A binder for trafficking protein particle complex subunit 6B faces a mixed chemical problem. The site is largely helical, with oily and aromatic side chains lying close to acidic and basic ones. Covering such a surface shields nonpolar groups from water, but it can also strip water from charges that then need new partners.

Target sequence: MAEVDSAFDFLHNEIVNYTHRERQGKFIENDAVQTLDRMGFNVGQRLVERFTKDSPRFKDELDIMKFVCKDFWTALFKKQIDNLRTNHQGVYVLQDNQFRLLTQISNGKQYTESAPKYLAFSCGMIRGGLANLGISCSVTADILPLPACRFQIVIQKT

Starting design, a 64-residue minibinder: SISIAFLNLVIKLAKKYGATEQESKLKSIAHKVETEKLSEKQREELRDYTDEVLEELLIFYLLN

Computed backbone of the complex, before any changes:
Amino acid sequence: MAEVDSAFDFLHNEIVNYTHRERQGKFIENDAVQTLDRMGFNVGQRLVERFTKDSPRFKDELDIMKFVCKDFWTALFKKQIDNLRTNHQGVYVLQDNQFRLLTQISNGKQYTESAPKYLAFSCGMIRGGLANLGISCSVTADILPLPACRFQIVIQKT
Amino acid sequence: SISIAFLNLVIKLAKKYGATEQESKLKSIAHKVETEKLSEKQREELRDYTDEVLEELLIFYLLN
């Protein structure tokens, strides 16, 4: 009995099936990425609501980013972000050298084109979690030599 | 708006984690979507319910 097919493995298989059926009807790859980002946003927002009910207090924007790298990441991916960098002008870069979704891909070559769908969900979760904490941002991701990836957070001044 | 593919995604998630009430209701919704001519307002209402179920289940999955 598999104790945990991670929600990411289950979600990946179902999103591929979903994308295939939507292509028969007019669905395109970009719409799948947008759907994943929206789903992630809602999940991340709800997850942070659970953390804020314990009343964590944040000193500043960097403190919030450290929470994302530690507590938030651990809840989702069972590890912490390996490296956090910032230009101190509203850009933060989070690097995960052993990203859970990418370590579960048995052949990185075969799954490289599918990885953006998994990363889109993760980007959404970061964006939703930060939105819950009052930070409006955009989040993008790059795949590094597997299983590493990098997330870029750009704070929006709205 | 709501699609059968999206409904099937949420149904599989509900089934995997034993949310039998939600699974049954979503299957009824899927049947309606395939067999009835629904207004856009009706489709939006069904999509809103399906989205709520999906969000709750995804949070449950990720934390367990």

All structures and outcomes here are computed, so each label reflects a prediction and not a laboratory measurement. Each variant is made from, and compared with, the best design so far, called the template.

## Variant 1: A5Q

Is A5Q predicted to be affinity-enhancing, affinity-reducing or affinity-neutral?

Result: Affinity-neutral, as modelled. Binder Ala5, in helix 1, trades its methyl group for a longer, polar side chain. Neither design can be placed reliably on the target, and the starting design remains the template.

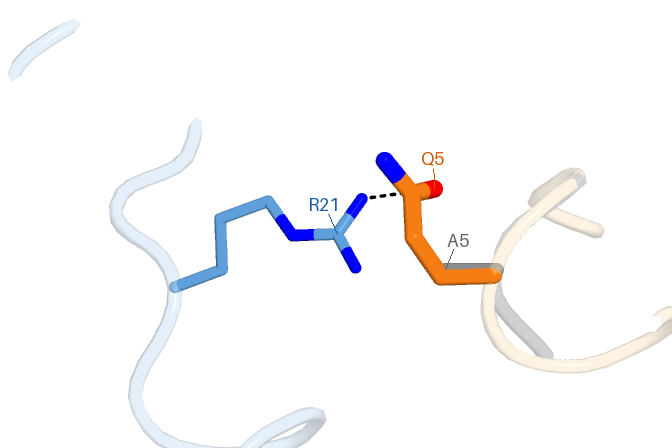
A5Q near target Arg21, with the old binder laid onto the new pose, the old side chain gray, the new one orange and the target's residues blue. Only one of the repeated predictions is pictured each time, with dashes for its possible hydrogen bonds; the discussion ignores those that don't recur across predictions.

## Variant 2: L62A

Is the L62A variant a stronger predicted binder than the template?

Result: No, it is predicted to be equivalent. Trimming binder Leu62 in helix 3 removes nonpolar bulk while keeping a residue that suits a helix. The binding arrangement stays uncertain, and the mutation is not kept.

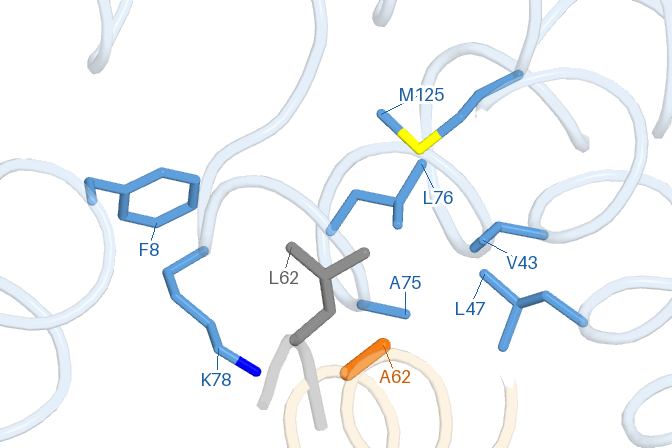
L62A with nearby target residues, including Phe8, Leu47 and Leu76.

## Variant 3: F6L

Is the F6L variant expected to keep, gain or lose binding?

Result: It is expected to keep the same level. Binder Phe6 in helix 1 loses its aromatic ring but stays hydrophobic. There are no trustworthy contacts to compare, and the template stands.

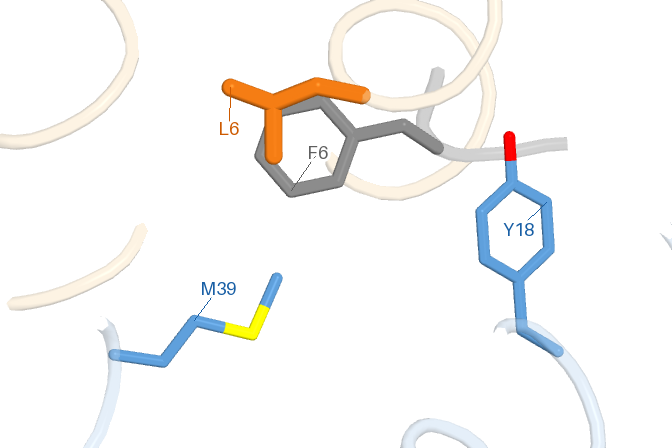
F6L beside target Tyr18 and Met39.

## Variant 4: K12L

What is the predicted binding consequence of K12L?

Result: Essentially unaltered binding in the model. Replacing binder Lys12 with leucine takes a positive charge off helix 1 without settling how the binder docks. Lysine stays.

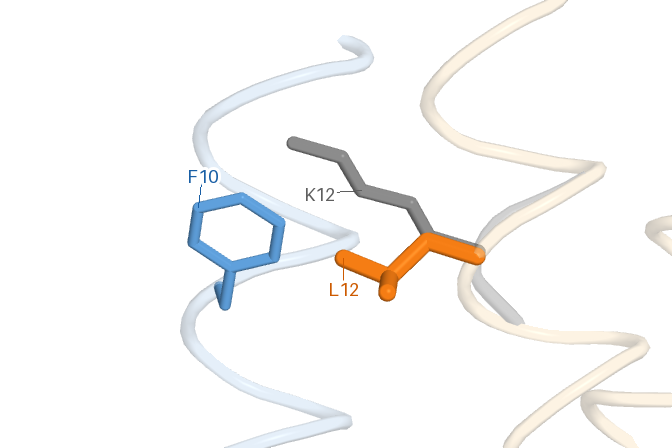
K12L near target Phe10, with the old binder overlaid on the new pose.

## Variant 5: E55N

Is the E55N variant predicted to bind worse than the template?

Result: No, it comes out equivalent. Binder Glu55 in helix 3 becomes a shorter, neutral amide, and the change is not kept. With both placements uncertain, this tie says little about what the position needs in a formed interface.

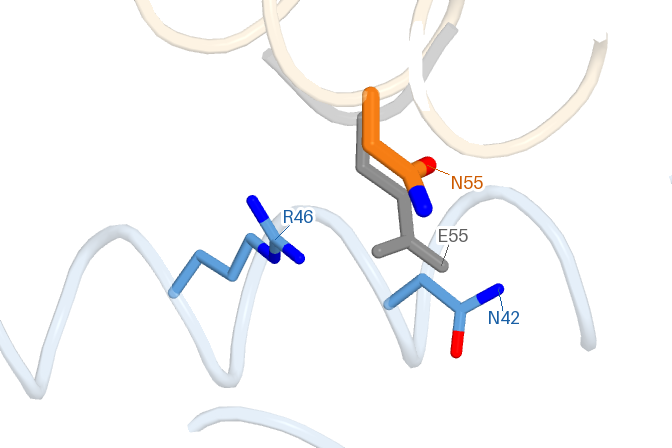
E55N beside target Asn42 and Arg46.

## Variant 6: L62P

If L62P is made, does predicted binding suffer?

Result: Yes, predicted binding suffers, and binder Leu62 stays. Neither design offers dependable contacts. Since alanine is tolerated here, a plausible cause is that proline, which lacks a backbone amide hydrogen, disturbs the end of helix 3.

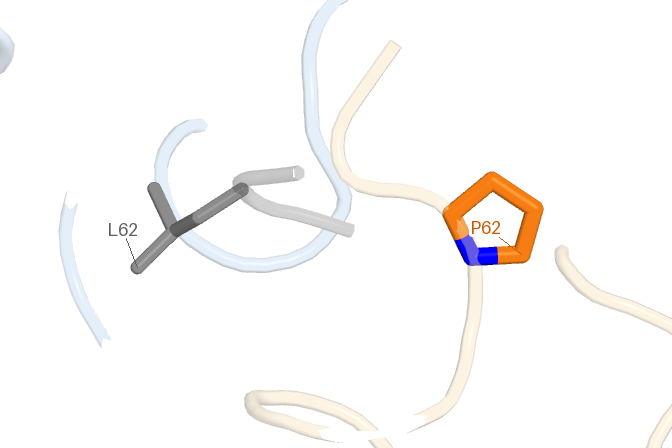
L62P, with the old binder overlaid on the new pose and no target residue close enough to draw.

## Variant 7: R47H

How is R47H categorised in the prediction: affinity-enhancing, affinity-reducing or affinity-neutral?

Result: Affinity-neutral, by computation. Binder Arg47 in helix 3 exchanges a long cation for a compact, mostly neutral ring. Docking remains unresolved, and the template is unchanged.

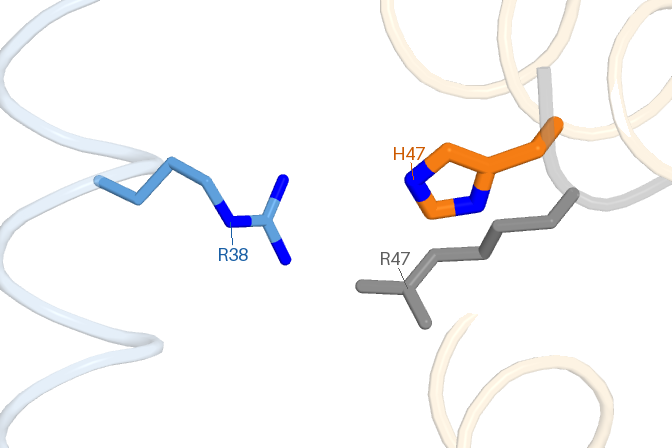
R47H near target Arg38.

## Variant 8: F6M

Is the F6M variant modelled as a stronger binder than the template?

Result: No, the two are modelled as equivalent. Flexible methionine, like leucine, keeps binder position 6 nonpolar and leaves the interface undefined. Phe6 is retained.

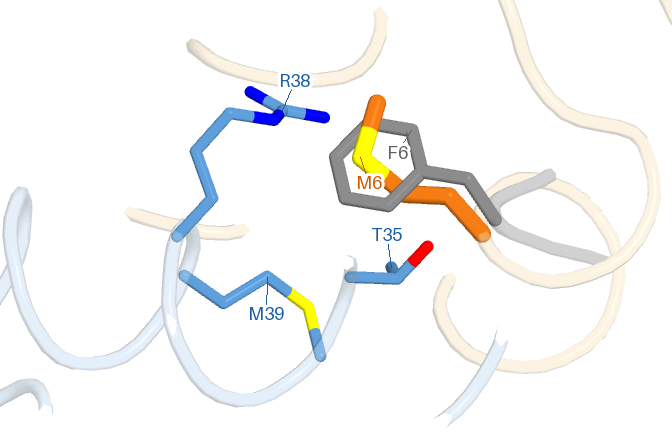
F6M near target Thr35, Arg38 and Met39, with the old binder overlaid on the new pose.

## Variant 9: L9R

Should the L9R variant be expected to keep, gain or lose binding?

Result: It is expected to gain binding, by a large margin. With Leu9 in helix 1, the binder has no reliable placement. With Arg9 it has one, in which the new side chain lies against target Glu14 and forms a salt bridge with it. This charge pair probably helps fix the binder's orientation in a way leucine cannot. L9R enters the template.

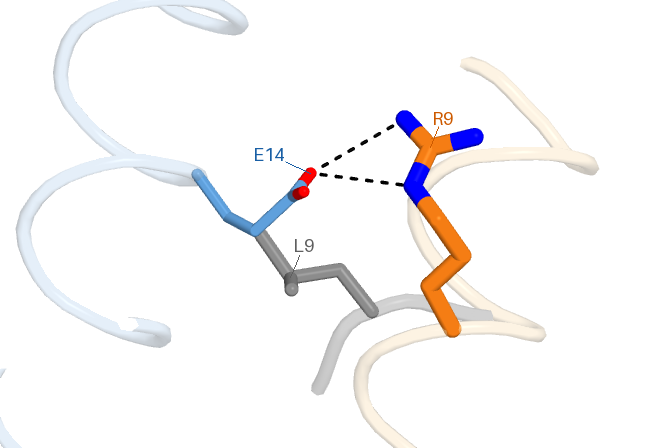
L9R beside target Glu14, with the old binder overlaid on the new pose.

## Variant 10: Y61I

What does Y61I do to computed binding?

Result: Computed binding is enhanced. Binder Tyr61 in helix 3 touches target Ala7, Phe8 and Leu11, whereas Ile61 touches only Ala7. Elsewhere, target Tyr18 gains a backbone hydrogen bond with binder Arg47, packing from Thr50 and a hydrogen bond from Asp51, while binder Leu13 loses contact with target Ala7. The smaller side chain may let helix 3 seat better along its length. Y61I is carried forward.

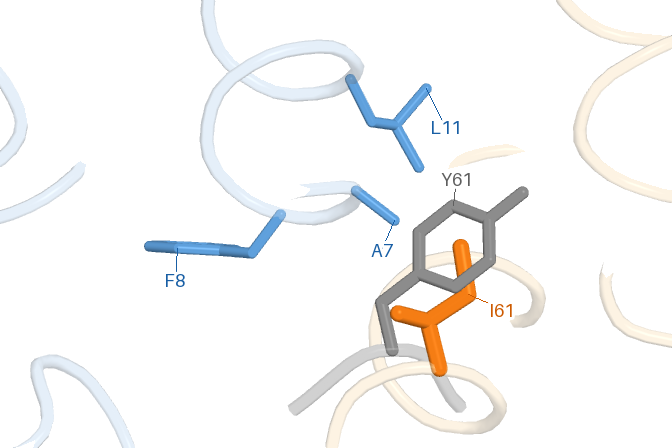
Y61I beside target Ala7, Phe8 and Leu11.

## Variant 11: E55Q

Is the E55Q variant a worse predicted binder than the template?

Result: Yes, it is predicted to be worse. Binder Glu55 and Gln55 both rest against target Met39, Asn42 and Val43 and hydrogen-bond to Asn42, so local contacts do not explain the loss. Binder Asp51 switches its salt bridge from target Arg38 to Arg23, and that shift or the lost negative charge may contribute. Glu55 stays.

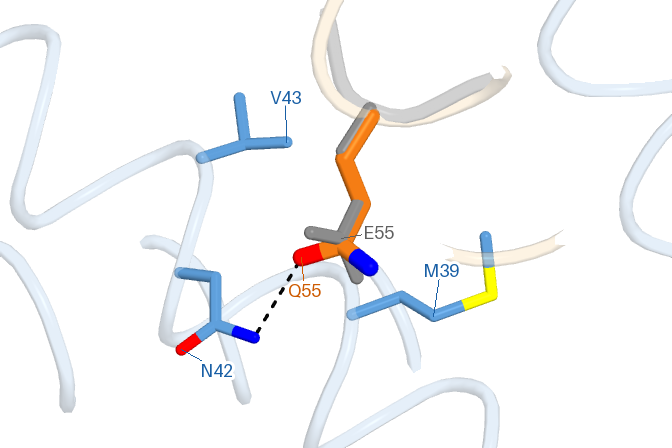
E55Q beside target Met39, Asn42 and Val43.

## Variant 12: D51G

Would modelled binding suffer with D51G?

Result: Yes, modelled binding suffers. Binder Asp51 in helix 3 hydrogen-bonds to target Tyr18, pairs with the charge of Arg38 and contacts Met39. Glycine only grazes Tyr18 and Met39. Binder Leu58 picks up target Val43, but binder Ile2 and Val10 lose packing. The missing polar links, and perhaps a looser helix, are likely causes. Asp51 remains.

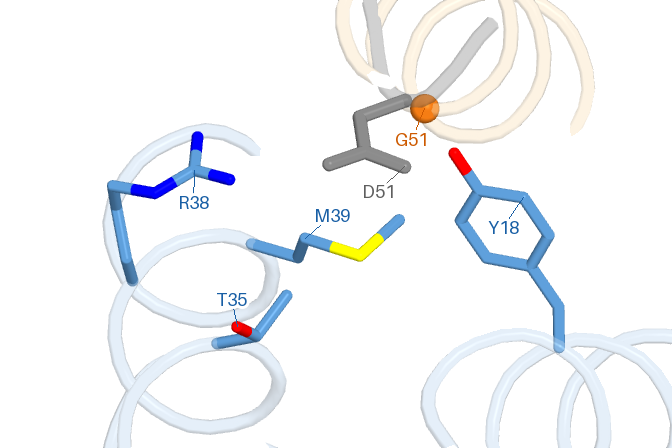
D51G among target Tyr18, Thr35, Arg38 and Met39.

## Variant 13: R9E

Is R9E computed to enhance affinity, reduce it or leave it unchanged?

Result: It reduces computed affinity. Binder Arg9 lies against target Phe10 and Glu14 and makes a salt bridge to the latter, while Glu9 merely brushes Phe10. An acid cannot pair with Glu14 and may be repelled, which supports the inference that positive charge matters here. Arg9 is kept.

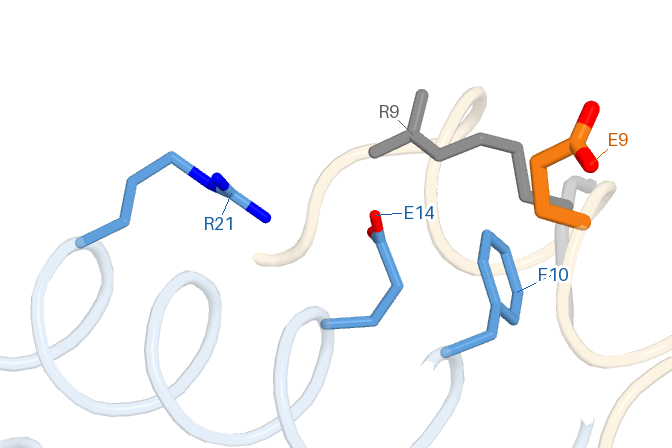
R9E near target Phe10, Glu14 and Arg21.

## Variant 14: F6Q

Is the F6Q variant expected to bind more strongly than the template?

Result: No, it is expected to be equivalent. Binder Phe6 packs against target Glu14 and Tyr18. Gln6 keeps the Tyr18 contact and hydrogen-bonds to both the side chain and backbone of Glu14, with mixed packing changes elsewhere. Polar bonds appear to make up for the lost ring, and the template keeps Phe6.

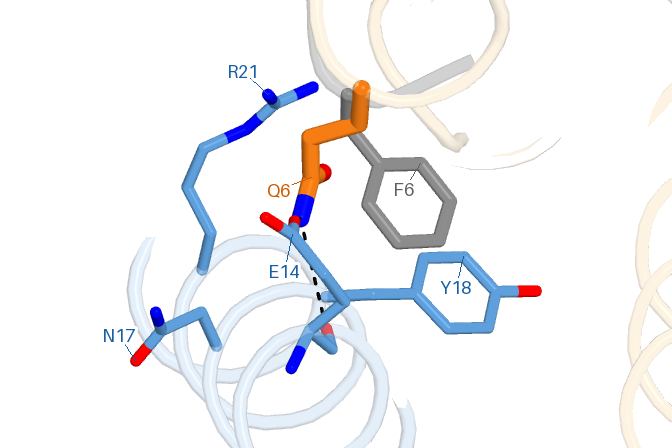
F6Q among target Glu14, Asn17, Tyr18 and Arg21.

## Variant 15: L58M

Is the L58M variant predicted to keep, gain or lose binding?

Result: It is predicted to gain binding. Binder Leu58 in helix 3 sits against target Phe8, Leu11 and Phe121. Met58 preserves those contacts and also reaches His12 and Val43, suggesting that a longer, unbranched chain fills this largely hydrophobic pocket better. L58M joins the template.

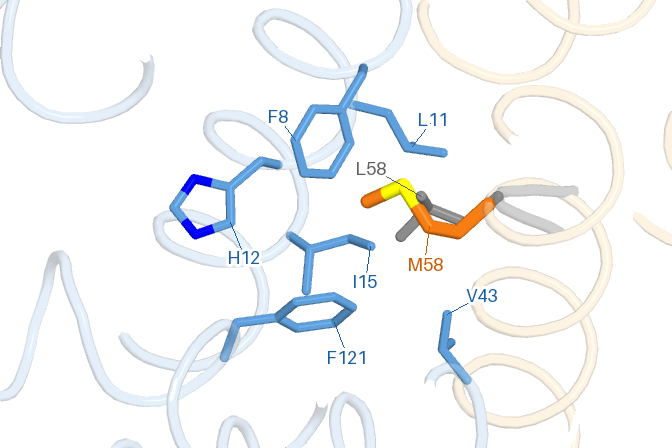
L58M among target Phe8, Leu11, His12, Ile15, Val43 and Phe121.

## Variant 16: R47M

How can the modelled effect of R47M on binding be summarised?

Result: Modelled binding is about unaltered. Binder Arg47 sits close to the like charge of target Arg23. Methionine removes that pairing, packs against target Glu22 and Arg23, and keeps the backbone hydrogen bond to Tyr18. Binder Ser3 also gains a backbone hydrogen bond with Glu22. These apparent gains bring no clear advantage, so Arg47 stays.

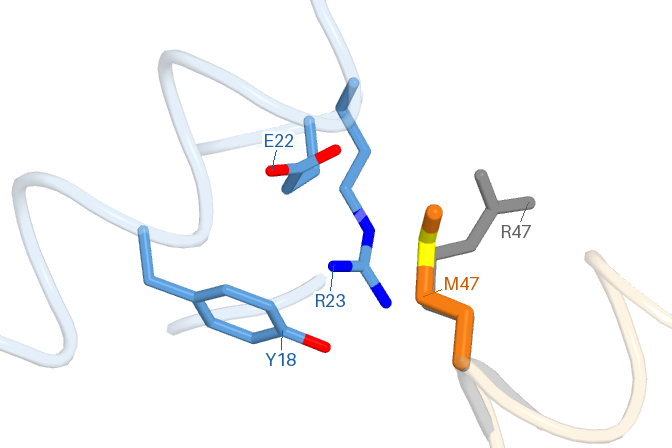
R47M beside target Tyr18, Glu22 and Arg23.

## Variant 17: V10I

Is the V10I variant computed to bind worse than the template?

Result: No, it is computed to be equivalent. Binder Val10 in helix 1 scarcely reaches target Leu11 and Glu14, and the larger isoleucine packs against both. Closer contact evidently adds little here, and valine is retained.

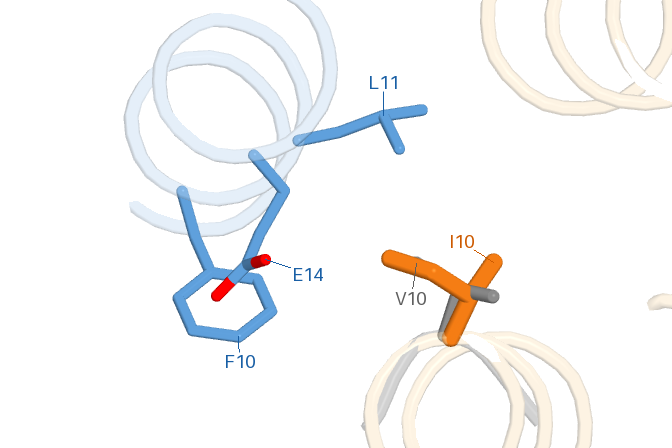
V10I near target Phe10, Leu11 and Glu14.

## Variant 18: S1Y

If S1Y is introduced, is binding expected to suffer?

Result: Yes, it is expected to suffer. In the binder's N-terminal loop, both Ser1 and Tyr1 only skim target Glu22. Binder Ile2 loses its backbone hydrogen bond with Glu22, which may outweigh new contacts between binder Arg47 and target Tyr18. Ser1 stays.

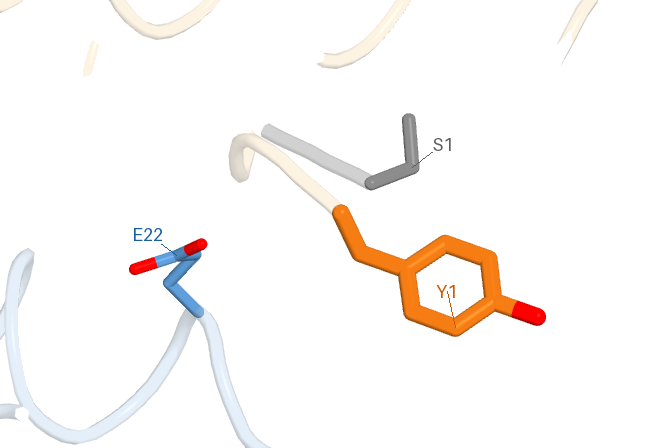
S1Y near target Glu22.

## Variant 19: D51W

Which predicted category fits D51W: affinity-enhancing, affinity-reducing or affinity-neutral?

Result: Affinity-reducing, with a large predicted loss. In this template, binder Asp51 forms salt bridges with target Arg23 and Arg38 and a hydrogen bond with Tyr18. Tryptophan gives these up for packing against target Tyr18, Thr19, Thr35 and Met39. Contacts at the binder's N-terminus rearrange, and binder Thr50 parts from Tyr18. Since glycine also does worse, the carboxylate probably matters, and the bulky ring may add further disruption. Asp51 is retained.

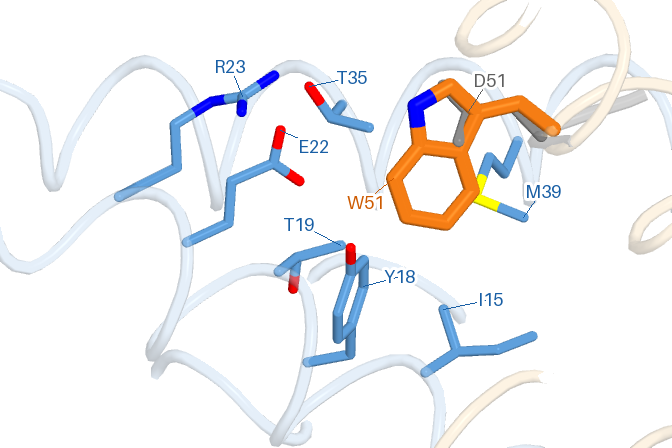
D51W among target residues including Tyr18, Thr19, Arg23, Thr35 and Met39.

## What the predictions favor

The best design is L9R+Y61I+L58M, which has a confidently modelled interface and is predicted to bind far better than the start.

Its sequence: SISIAFLNRVIKLAKKYGATEQESKLKSIAHKVETEKLSEKQREELRDYTDEVLEELMIFILLN

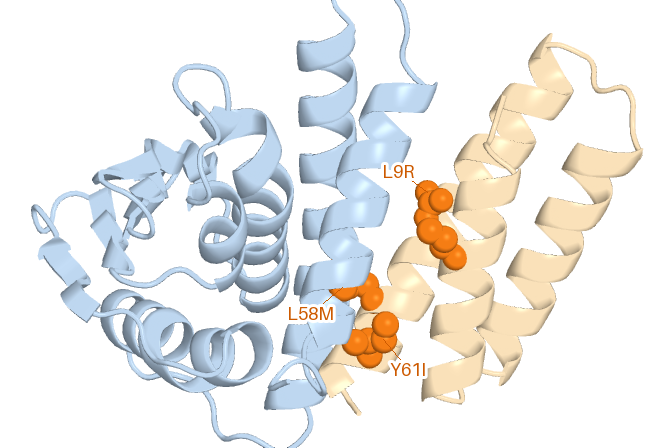
The final complex, with the target pale blue, the binder pale orange and the side chains changed by L9R+Y61I+L58M as orange spheres.

The predictions favor a hydrophobic strip along binder helix 3, supported by matched charges. Flexible Met58 suits the pocket around target Phe8, Leu11 and Phe121, and isoleucine does better than tyrosine at binder position 61. Binder Leu54, Leu57, Ile59, Leu62 and Leu63 extend the strip, although none is varied once the interface is defined.

The favored charges are arginine at binder position 9, facing target Glu14, and aspartate at 51, among target Tyr18, Arg23 and Arg38. At binder position 55, beside target Asn42, glutamate is preferred to glutamine. There is more freedom at binder positions 6, 10 and 47, which accept glutamine, isoleucine and methionine respectively.

The predictions argue against leucine or glutamate at binder position 9, glycine or tryptophan at 51, proline at 62 and tyrosine at 1. Extra packing alone is an unreliable guide, especially when it costs a salt bridge or hydrogen bond.